Nanobody substitutions at an acidic site on spermidine acetyltransferase

The target was a spermidine acetyltransferase from the Terrabacteria group, an enzyme that acetylates polyamines. The site combined acidic loops and strands with a helix bearing exposed aromatic side chains.

Target sequence: MSIILREINRDNWKECIKLKPDETQVNFVASNVYSLLESKFEPSFFPLAIYSNETMVGFVMYGLDDDDGSWWVIRLMVDQNHQKNGYGKAAMLEAIEILRNKPGCARVFTSYVPENLVAEKLYLSLGFEKTGKIEDGEIVVCLPLDTKIER

Starting nanobody: EVQLVESGGGLVQPGGSLRLSCAASGFTFDSSYRIGWVRRAPGKGEELVARISLAGGKTYYADSVKGRFTISADISKNTAYLQMNSLRVEDTAVYYCARLPRRGSSPKSDMIWGQGTLVTVSS

Folding the sequences together gives this model.
Amino acid sequence: MSIILREINRDNWKECIKLKPDETQVNFVASNVYSLLESKFEPSFFPLAIYSNETMVGFVMYGLDDDDGSWWVIRLMVDQNHQKNGYGKAAMLEAIEILRNKPGCARVFTSYVPENLVAEKLYLSLGFEKTGKIEDGEIVVCLPLDTKIER
Amino acid sequence: EVQLVESGGGLVQPGGSLRLSCAASGFTFDSSYRIGWVRRAPGKGEELVARISLAGGKTYYADSVKGRFTISADISKNTAYLQMNSLRVEDTAVYYCARLPRRGSSPKSDMIWGQGTLVTVSS
């Protein structure tokens, strides 16, 4: 499955805010409208659109918690009409690679509400491990990033 | 009821100073939040002027105000402040205090805005 992460701009933001999860998922991930507004006031948050070819299929936002220097995948959503095509996993892999290339980034964090079992299965399948912390009602998981060892 | 109430705005001459206050009620300042000051000038959009983390006190300033404005917070008084020095006519705006979450994925009541306080800088 191949996807491209693209910046959100004047040409595509209206499409981005129309993406929505399944009705049963609306309480798991903040809306794209909220996330784009939030990124205006959180300069360390970087919103991206997920494209499959020329079709926008989802949204992912990564960011730096500049209080402690930790890097996060803050939000991930795939539009209800495009789910179950592997786009969420593909977008996570691309976001992880972006973060691997950040100076000093040794691990990637994300979190999810306990009821979001789909996200839990996805993150665990990618190698994220539960940290044992619950923050603001969300389970925090962490993926250590390996550095190539030269031999 | 969760509220933020700004005060301290007014009319000031160029080069003058003002100190804005932002008092929180209905919630307690703690390490879960950042507090920001956002301004809206006539005919312009919103600009994040300054932000402070309640976790460790780390700050951010827009380039337009660096060296002139200082954000601070007193957790024991549930109040944040914006000290504005060397004010310029272009600083004229309505200034809003905002509570910003550090991060989180779910839809929460994460961003709370005050009603704003007017700052007018003119001769």
């Amino acid at each position: 499955m191949s996807i491209i992460l693209r910046e959100i701009n004047r040409d595509n933001w209206k499409e981005c805010i129309k993406l929505k999860p399944d009705e049963t998922q609306v309480n798991f991930v903040a809306s794209n409208v909220y996330s784009l507004l939030e990124s205006k006031f959180e300069p360390s948050f970087f919103p991206l659109a997920i494209y499959s070819n020329e079709t926008m299929v989802g949204f992912v936002m990564y960011g730096l918690d500049d209080d402690d220097g930790s890097w996060w995948v803050i939000r991930l959503m795939v539009d209800q009409n495009h789910q179950k095509n592997g786009y969420g996993k593909a977008a996570m892999l691309e976001a992880i690679e972006i973060l691997r290339n950040k100076p000093g980034c040794a691990r990637v964090f994300t979190s999810y509400v306990p009821e979001n079992l789909v996200a839990e299965k996805l993150y665990l399948s990618l190698g994220f491990e539960k940290t044992g912390k619950i923050e603001d009602g969300e389970i925090v998981v962490c993926l250590p990033l390996d550095t190539k060892i030269e031999r | 009821e969760v509220q933020l109430v700004e005060s301290g705005g007014g009319l000031v001459q160029p080069g003058g100073s003002l100190r804005l206050s932002c008092a929180a009620s209905g919630f307690t300042f703690d390490s879960s939040y950042r507090i920001g000051w956002v301004r809206r000038a006539p005919g312009k959009g919103e600009e994040l002027v300054a932000r402070i983390s309640l976790a460790g006190g780390k700050t951010y300033y827009a380039d337009s105000v660096k060296g002139r404005f200082t954000i601070s917070a007193d957790i024991s008084k549930n109040t944040a402040y914006l000290q504005m020095n060397s004010l310029r006519v272009e600083d004229t705006a309505v200034y809003y205090c905002a509570r910003l979450p550090r991060r989180g994925s779910s839809p929460k009541s994460d961003m709370i805005w005050g009603q704003g306080t007017l700052v007018t800088v003119s001769s």

Numbering is sequential along each chain, not by an antibody scheme. Initially, binder arginines faced target Glu42, Asp65 to Asp68 and Glu135. The tip of CDR3 reached target Ala30, Arg75 and Glu138, while the framework covered target Phe41. All structures and outcomes here are computed predictions, untested by experiment.

1. The first round changed Lys58 to Thr in CDR2 and Asp110 to Glu in CDR3. The lysine had hydrogen-bonded to the backbone of target Asp66, and the aspartate had grazed target Tyr34. The pair was predicted to improve binding and became the parent sequence. Thr58 hydrogen-bonded to target Asp67, and the longer Glu110 rested against Tyr34; either could account for the gain.

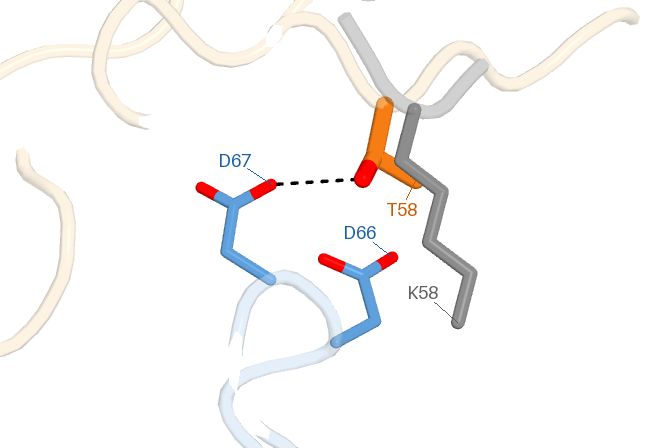
Lys58 to Thr beside target Asp66 and Asp67, with the old side chain gray, the new one orange and target residues blue. Dashes in these pictures mark polar contacts in a single prediction; the description keeps to bonds found in a majority of the models.

2. In CDR3, Ser106 to Asn replaced a residue that hydrogen-bonded to target Glu138 through backbone and side chain. It was predicted to be tolerated, without benefit, and was not kept. Asn106 retained the backbone bond and traded the other for one to the backbone of target Asn27, perhaps an even exchange.

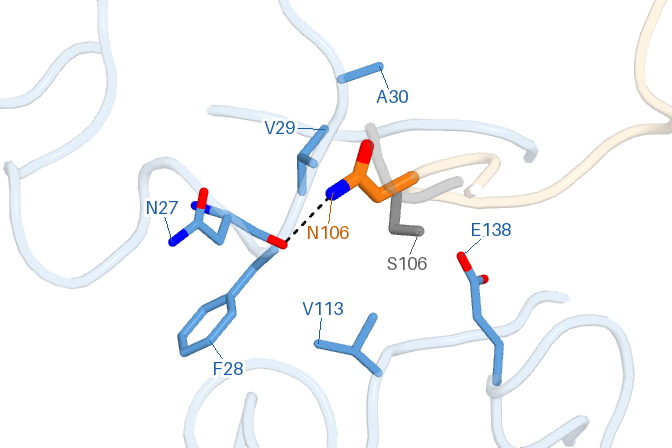
Ser106 to Asn near target Asn27, Phe28, Val29 and Glu138.

3. Ser109 to Met altered a CDR3 residue whose backbone hydrogen-bonded to target Tyr34. Affinity was expected to stay about the same, and the parent sequence stood. That bond survived and methionine reached target Asp136, a charged partner that probably offered little to a nonpolar side chain.

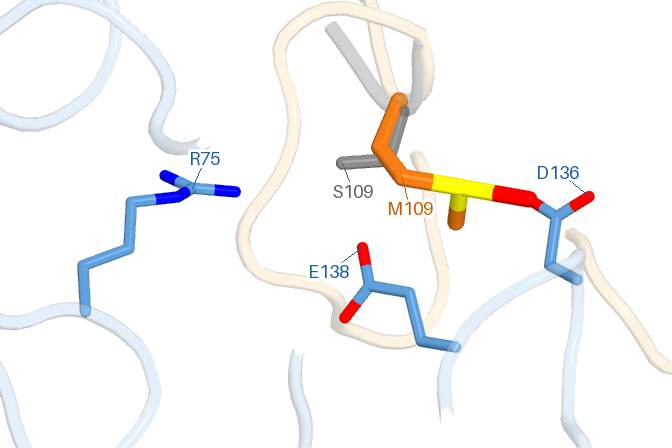
Ser109 to Met near target Arg75, Asp136 and Glu138.

4. Ser105 to Lys and Pro107 to Ile came together at the CDR3 tip. The serine had hydrogen-bonded to target Ala30, Arg75, Ser111 and Glu138, while the proline lay against target Asn27, Val29 and Ala30. The pair was predicted to be severely damaging and was discarded. The complex could not be modelled reliably; crowding by lysine and loss of proline's rigidity were both plausible causes.

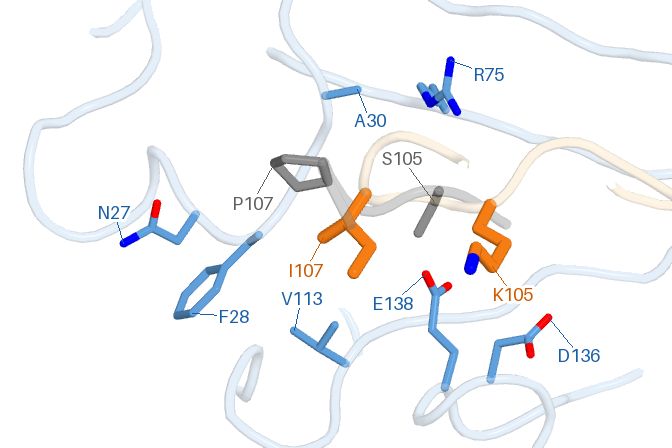
Ser105 to Lys and Pro107 to Ile among target Asn27, Ala30, Arg75 and Glu138.

5. Arg51 to Trp replaced a CDR2 residue salt-bridged to target Glu42 and Asp66. This was predicted to weaken binding, so arginine stayed. No dependable binding geometry emerged, but a bulky, neutral indole presumably could not stand in for a cation between carboxylates.

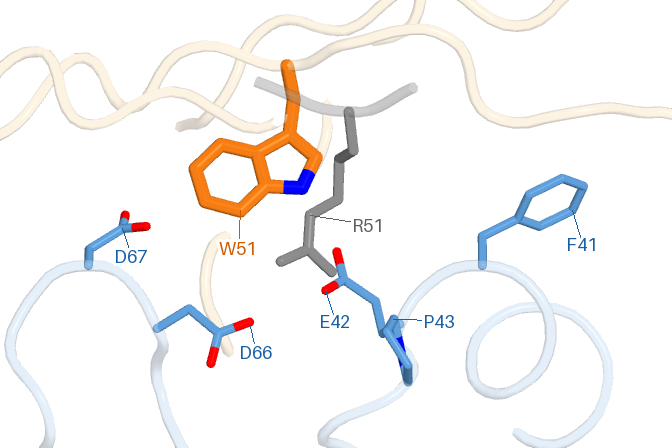
Arg51 to Trp near target Phe41, Glu42 and Asp66.

6. Arg34 to Val in CDR1 accompanied Arg102 to Trp in CDR3. Arg34 had formed salt bridges with target Glu42, Asp65 and Asp66, and Arg102 with target Asp65, Asp67 and Asp68. The combination was expected to reduce affinity sharply and was dropped. The binder's placement became uncertain. Withdrawing positive charge from this acidic patch was the likely cause, though neither substitution was tested alone.

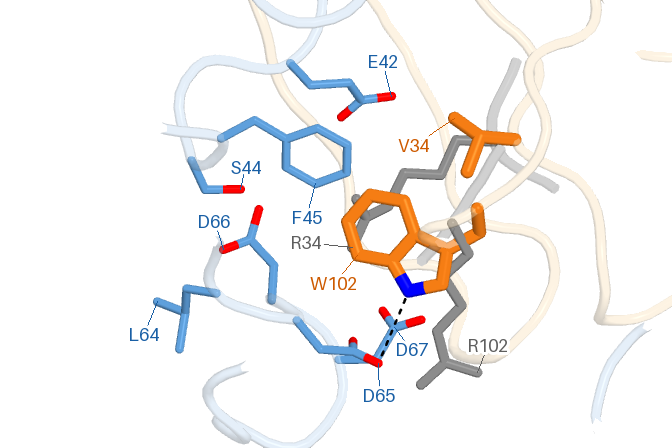
Arg34 to Val and Arg102 to Trp near target Glu42, Asp65, Asp66 and Asp67.

7. This round combined Thr58 to Ile with Leu100 to Phe and Pro101 to Ala in CDR3. Thr58 had contacted target Asp66 and hydrogen-bonded to Asp67; Leu100 had only brushed target Phe41 and Glu42, and Pro101 target Tyr34, Glu38 and Glu42. The set was predicted to be advantageous and became the parent sequence. Phe100 settled against Phe41 and Glu42, Ile58 and Ala101 made little contact, and binder Tyr33 gained a hydrogen bond to target Asp136. Removing proline may have relaxed the loop, but the contributions could not be separated.

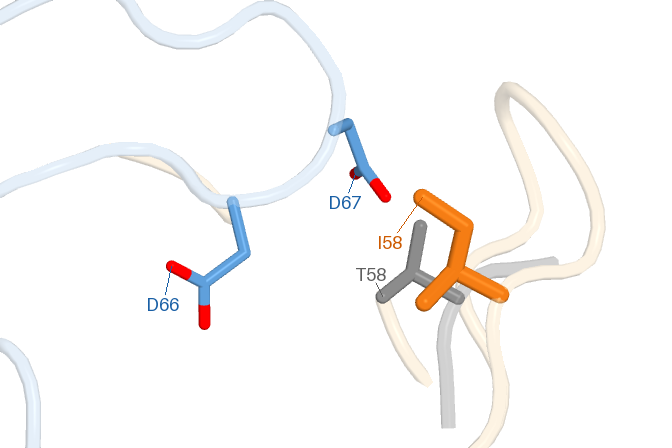
Thr58 to Ile beside target Asp66 and Asp67.

8. Pro107 to Thr was paired with Glu110 to Ile. The proline had lain along target Asn27 through Ala30, and the glutamate against target Ala30 and Tyr34. The pair was predicted to impair binding and was rejected. Thr107 hydrogen-bonded to the Asn27 backbone but left the rest of that loop, and Ile110 kept only Tyr34. The lost packing probably outweighed the new bond.

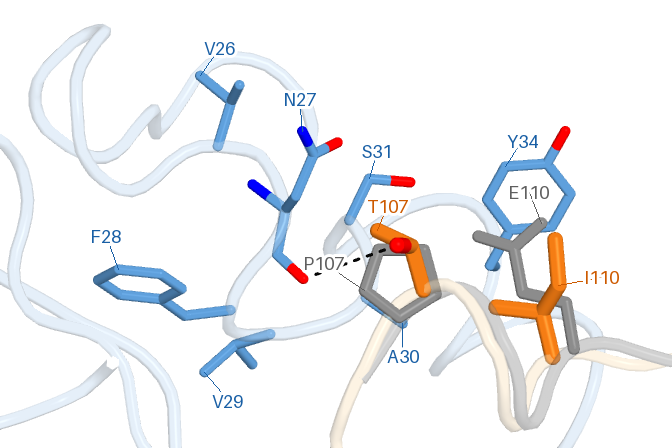
Pro107 to Thr and Glu110 to Ile near target Asn27, Ala30 and Tyr34.

9. Gly104 to Tyr added a side chain where the CDR3 backbone hydrogen-bonded to target Arg75. It was expected to reduce affinity, and glycine was retained. The bond persisted and the ring met target Glu135 and Asp136, so the contacts did not readily explain the loss. The turn may need glycine's conformational freedom.

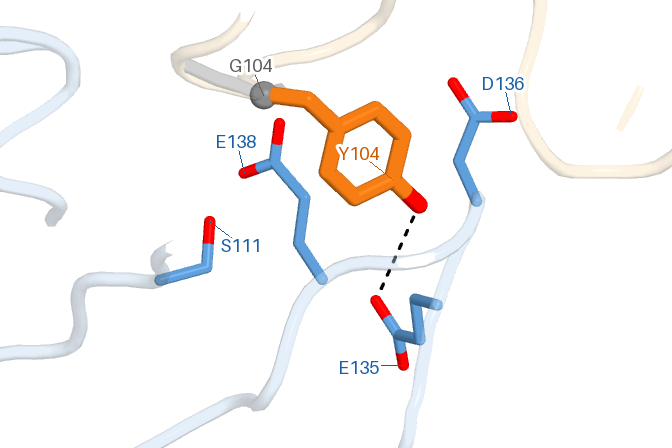
Gly104 to Tyr near target Glu135, Asp136 and Glu138.

10. Ala55 to Glu in CDR2 and Lys108 to Arg in CDR3 changed residues in marginal contact with target Asp67 and Asp136, respectively. Together they were predicted to be neutral and were not carried forward. Glu55 found no lasting partner and Arg108 only skimmed target Asp136 and Gly137, suggesting that both positions were peripheral.

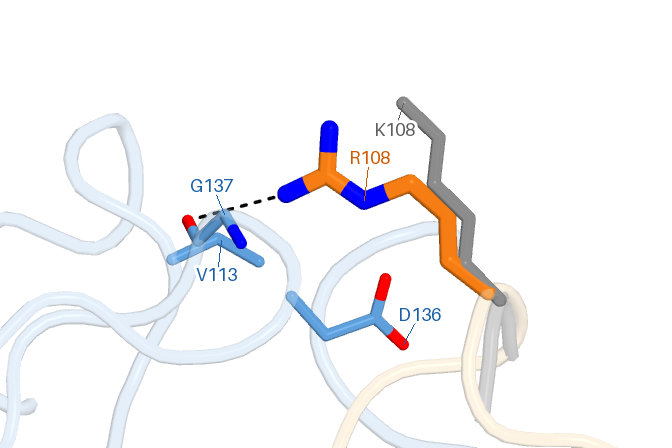
Lys108 to Arg near target Val113, Asp136 and Gly137.

11. Tyr33 to Trp enlarged the CDR1 residue that hydrogen-bonded to target Asp136. It was predicted to strengthen binding greatly, giving a new parent sequence. Trp33 itself hardly reached Asp136, so direct contact did not explain the gain. Elsewhere, binder Arg34 regained its salt bridge to target Asp66, Glu110 hydrogen-bonded to the backbone of target Ser31, and the Met111 backbone to target Glu38. The larger ring may have helped seat the loops.

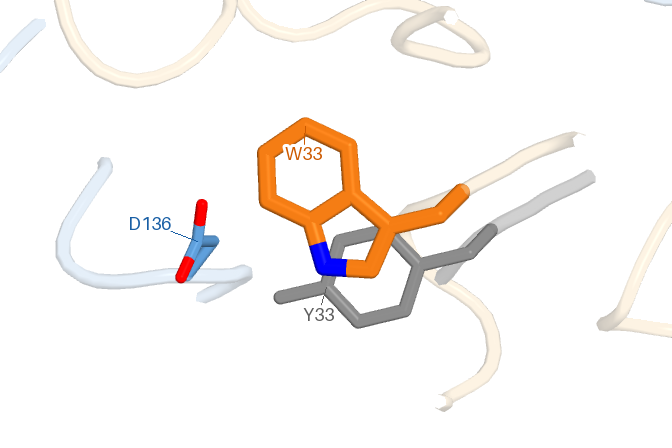
Tyr33 to Trp beside target Asp136.

12. Glu110 to His changed the residue that touched target Ala30 and Tyr34 and bonded to the Ser31 backbone. It was predicted to be highly damaging and was not kept. His110 held only the Tyr34 contact, and neighbouring binder Met111 lost contacts with target Leu37 and Glu38. Glutamate's reach and ability to accept a backbone hydrogen bond probably anchored this stretch.

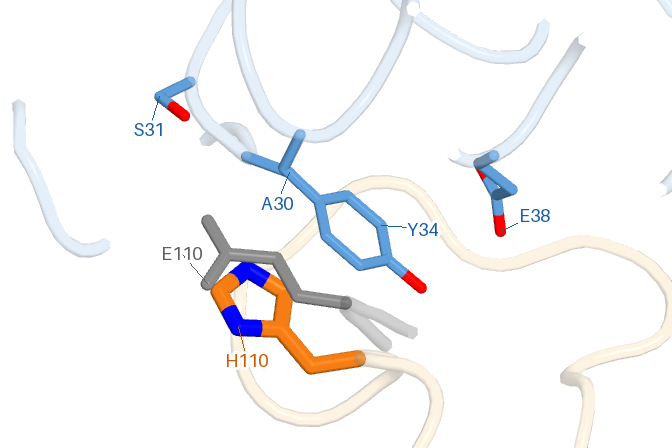
Glu110 to His near target Ala30, Ser31, Tyr34 and Glu38.

13. Ser105 to Pro replaced a residue then hydrogen-bonded to target Ala30, Ser111 and Glu138. A large drop in affinity was expected, and serine stayed. Proline preserved the backbone bond to Ala30 and made one to target Arg75, but lost those to Ser111 and Glu138. Having neither a hydroxyl nor an amide hydrogen, it presumably could not satisfy this polar niche.

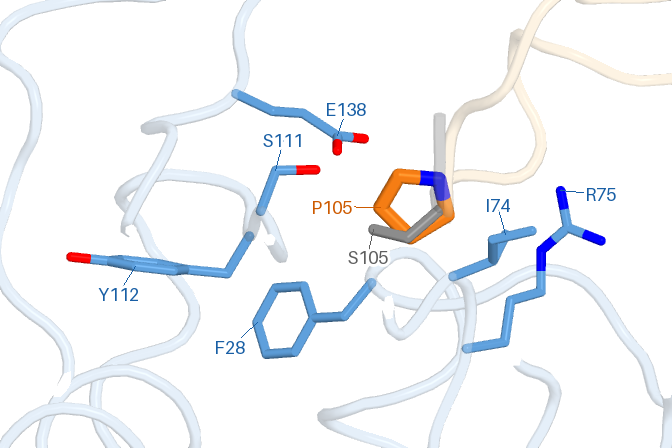
Ser105 to Pro among target Arg75, Ser111 and Glu138.

14. Met111 to Lys altered a CDR3 residue that lay against target Leu37, Glu38 and Phe41, with a backbone bond to Glu38. This was predicted to impair binding severely and was discarded. Lys111 made no persistent target contact. Despite the site's overall acidity, this helix face apparently preferred a nonpolar side chain.

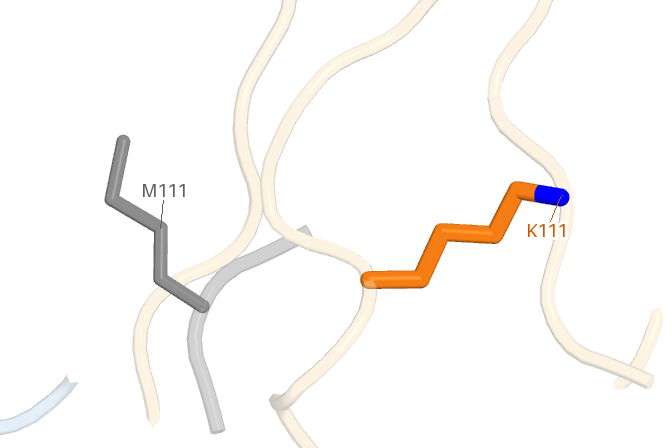
Met111 to Lys, with the previous binder superimposed on the new pose.

15. Arg103 to His shortened a CDR3 residue that rested on target Trp72 and formed salt bridges with target Asp65, Asp68 and Glu135. Binding was predicted to weaken, leaving the parent sequence unchanged. Histidine kept the Trp72 contact and hydrogen-bonded to Asp65 and Glu135, but a mostly neutral ring was probably a poor substitute for arginine's charge.

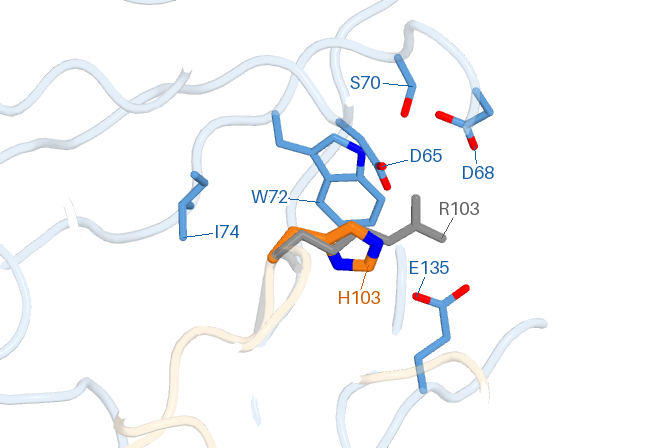
Arg103 to His among target Asp65, Asp68, Trp72 and Glu135.

16. Ser106 to Arg revisited the serine hydrogen-bonded to target Glu138. It was expected to reduce affinity markedly and was rejected. Arginine kept only the backbone bond to Glu138, while reaching target Val113 and the Asp136 backbone; binder Arg103 lost its salt bridge to target Asp68. Since asparagine had been tolerated, bulk or charge was a likelier cause than the missing hydroxyl.

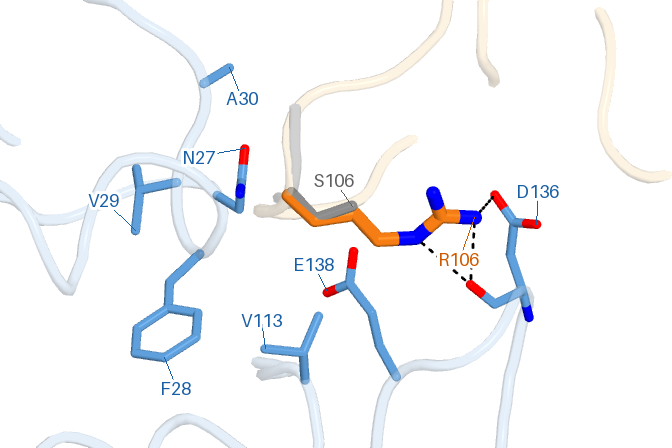
Ser106 to Arg near target Val113, Asp136 and Glu138.

17. Phe100 to Leu restored the starting residue where the ring had contacted target Phe41 and Glu42. This was expected to enhance affinity and entered the parent sequence. Leu100 now lay against target Glu38, and binder Arg102 added packing with target Asp65. The smaller side chain may have fitted better here, suggesting that phenylalanine had not driven the gain in round 7, although the background had since changed.

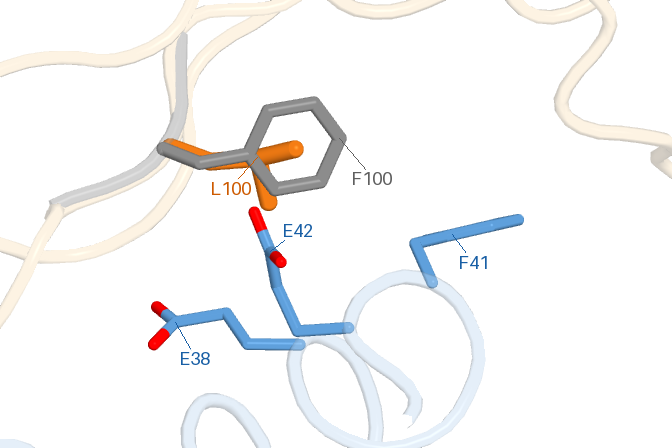
Phe100 to Leu near target Glu38, Phe41 and Glu42.

18. Arg102 to Lys, Arg103 to His and Ser109 to Asn were made together. Between them, the arginines had formed salt bridges with target Asp65, Asp67, Asp68 and Glu135; the serine had lightly touched target Glu38, Arg75, Asp136 and Glu138. The set was predicted to be very damaging and was dropped. Lys102 lost Asp68, His103 retained only its contact with target Trp72, and Asn109 hydrogen-bonded to Glu138. A depleted salt-bridge network was the likely reason, consistent with round 15.

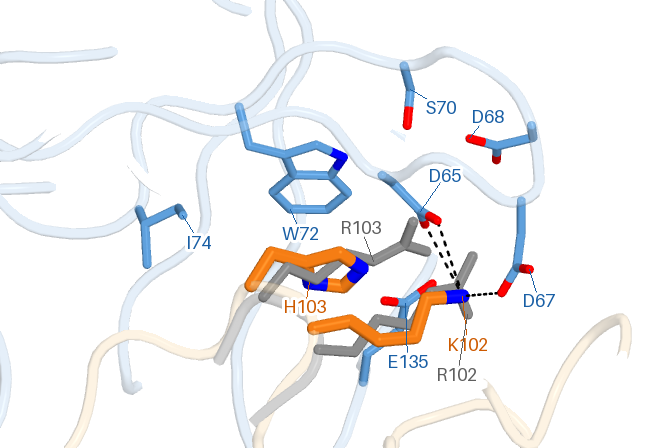
Arg102 to Lys and Arg103 to His among target Asp65, Asp67, Asp68, Trp72 and Glu135.

The best design came from round 17 and was predicted to bind far better than the start, with a confidently modelled interface. Its net substitutions were Tyr33 to Trp, Lys58 to Ile, Pro101 to Ala and Asp110 to Glu.

Final nanobody: EVQLVESGGGLVQPGGSLRLSCAASGFTFDSSWRIGWVRRAPGKGEELVARISLAGGITYYADSVKGRFTISADISKNTAYLQMNSLRVEDTAVYYCARLARRGSSPKSEMIWGQGTLVTVSS

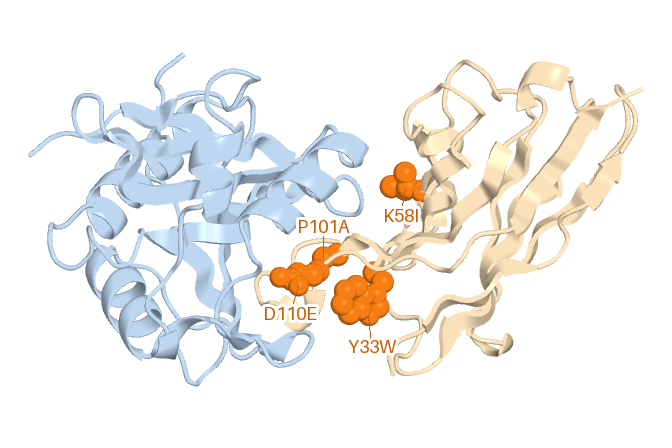
The final complex, with the target pale blue, the binder pale orange and side chains that differ from the start as orange spheres.

Overall, the predictions favored arginines at binder positions 34, 51, 102 and 103, facing the acidic patch of target Glu42, Asp65 to Asp68 and Glu135. At the CDR3 tip they favored Gly104, Ser105, a small polar residue at 106 and probably Pro107, fitted among target Ala30, Arg75 and Glu138. Along the target helix they preferred binder Glu110, nonpolar Met111 and leucine over phenylalanine at 100, with the framework covering target Phe41. Tryptophan was favored at binder position 33, apparently for an indirect effect, while positions 55, 108 and 109 seemed permissive. The changes to avoid, on these predictions, were removing charge from the arginine cluster, crowding the CDR3 tip, losing the hydrogen bonds of Ser105 or Glu110, and placing a positive charge at position 111.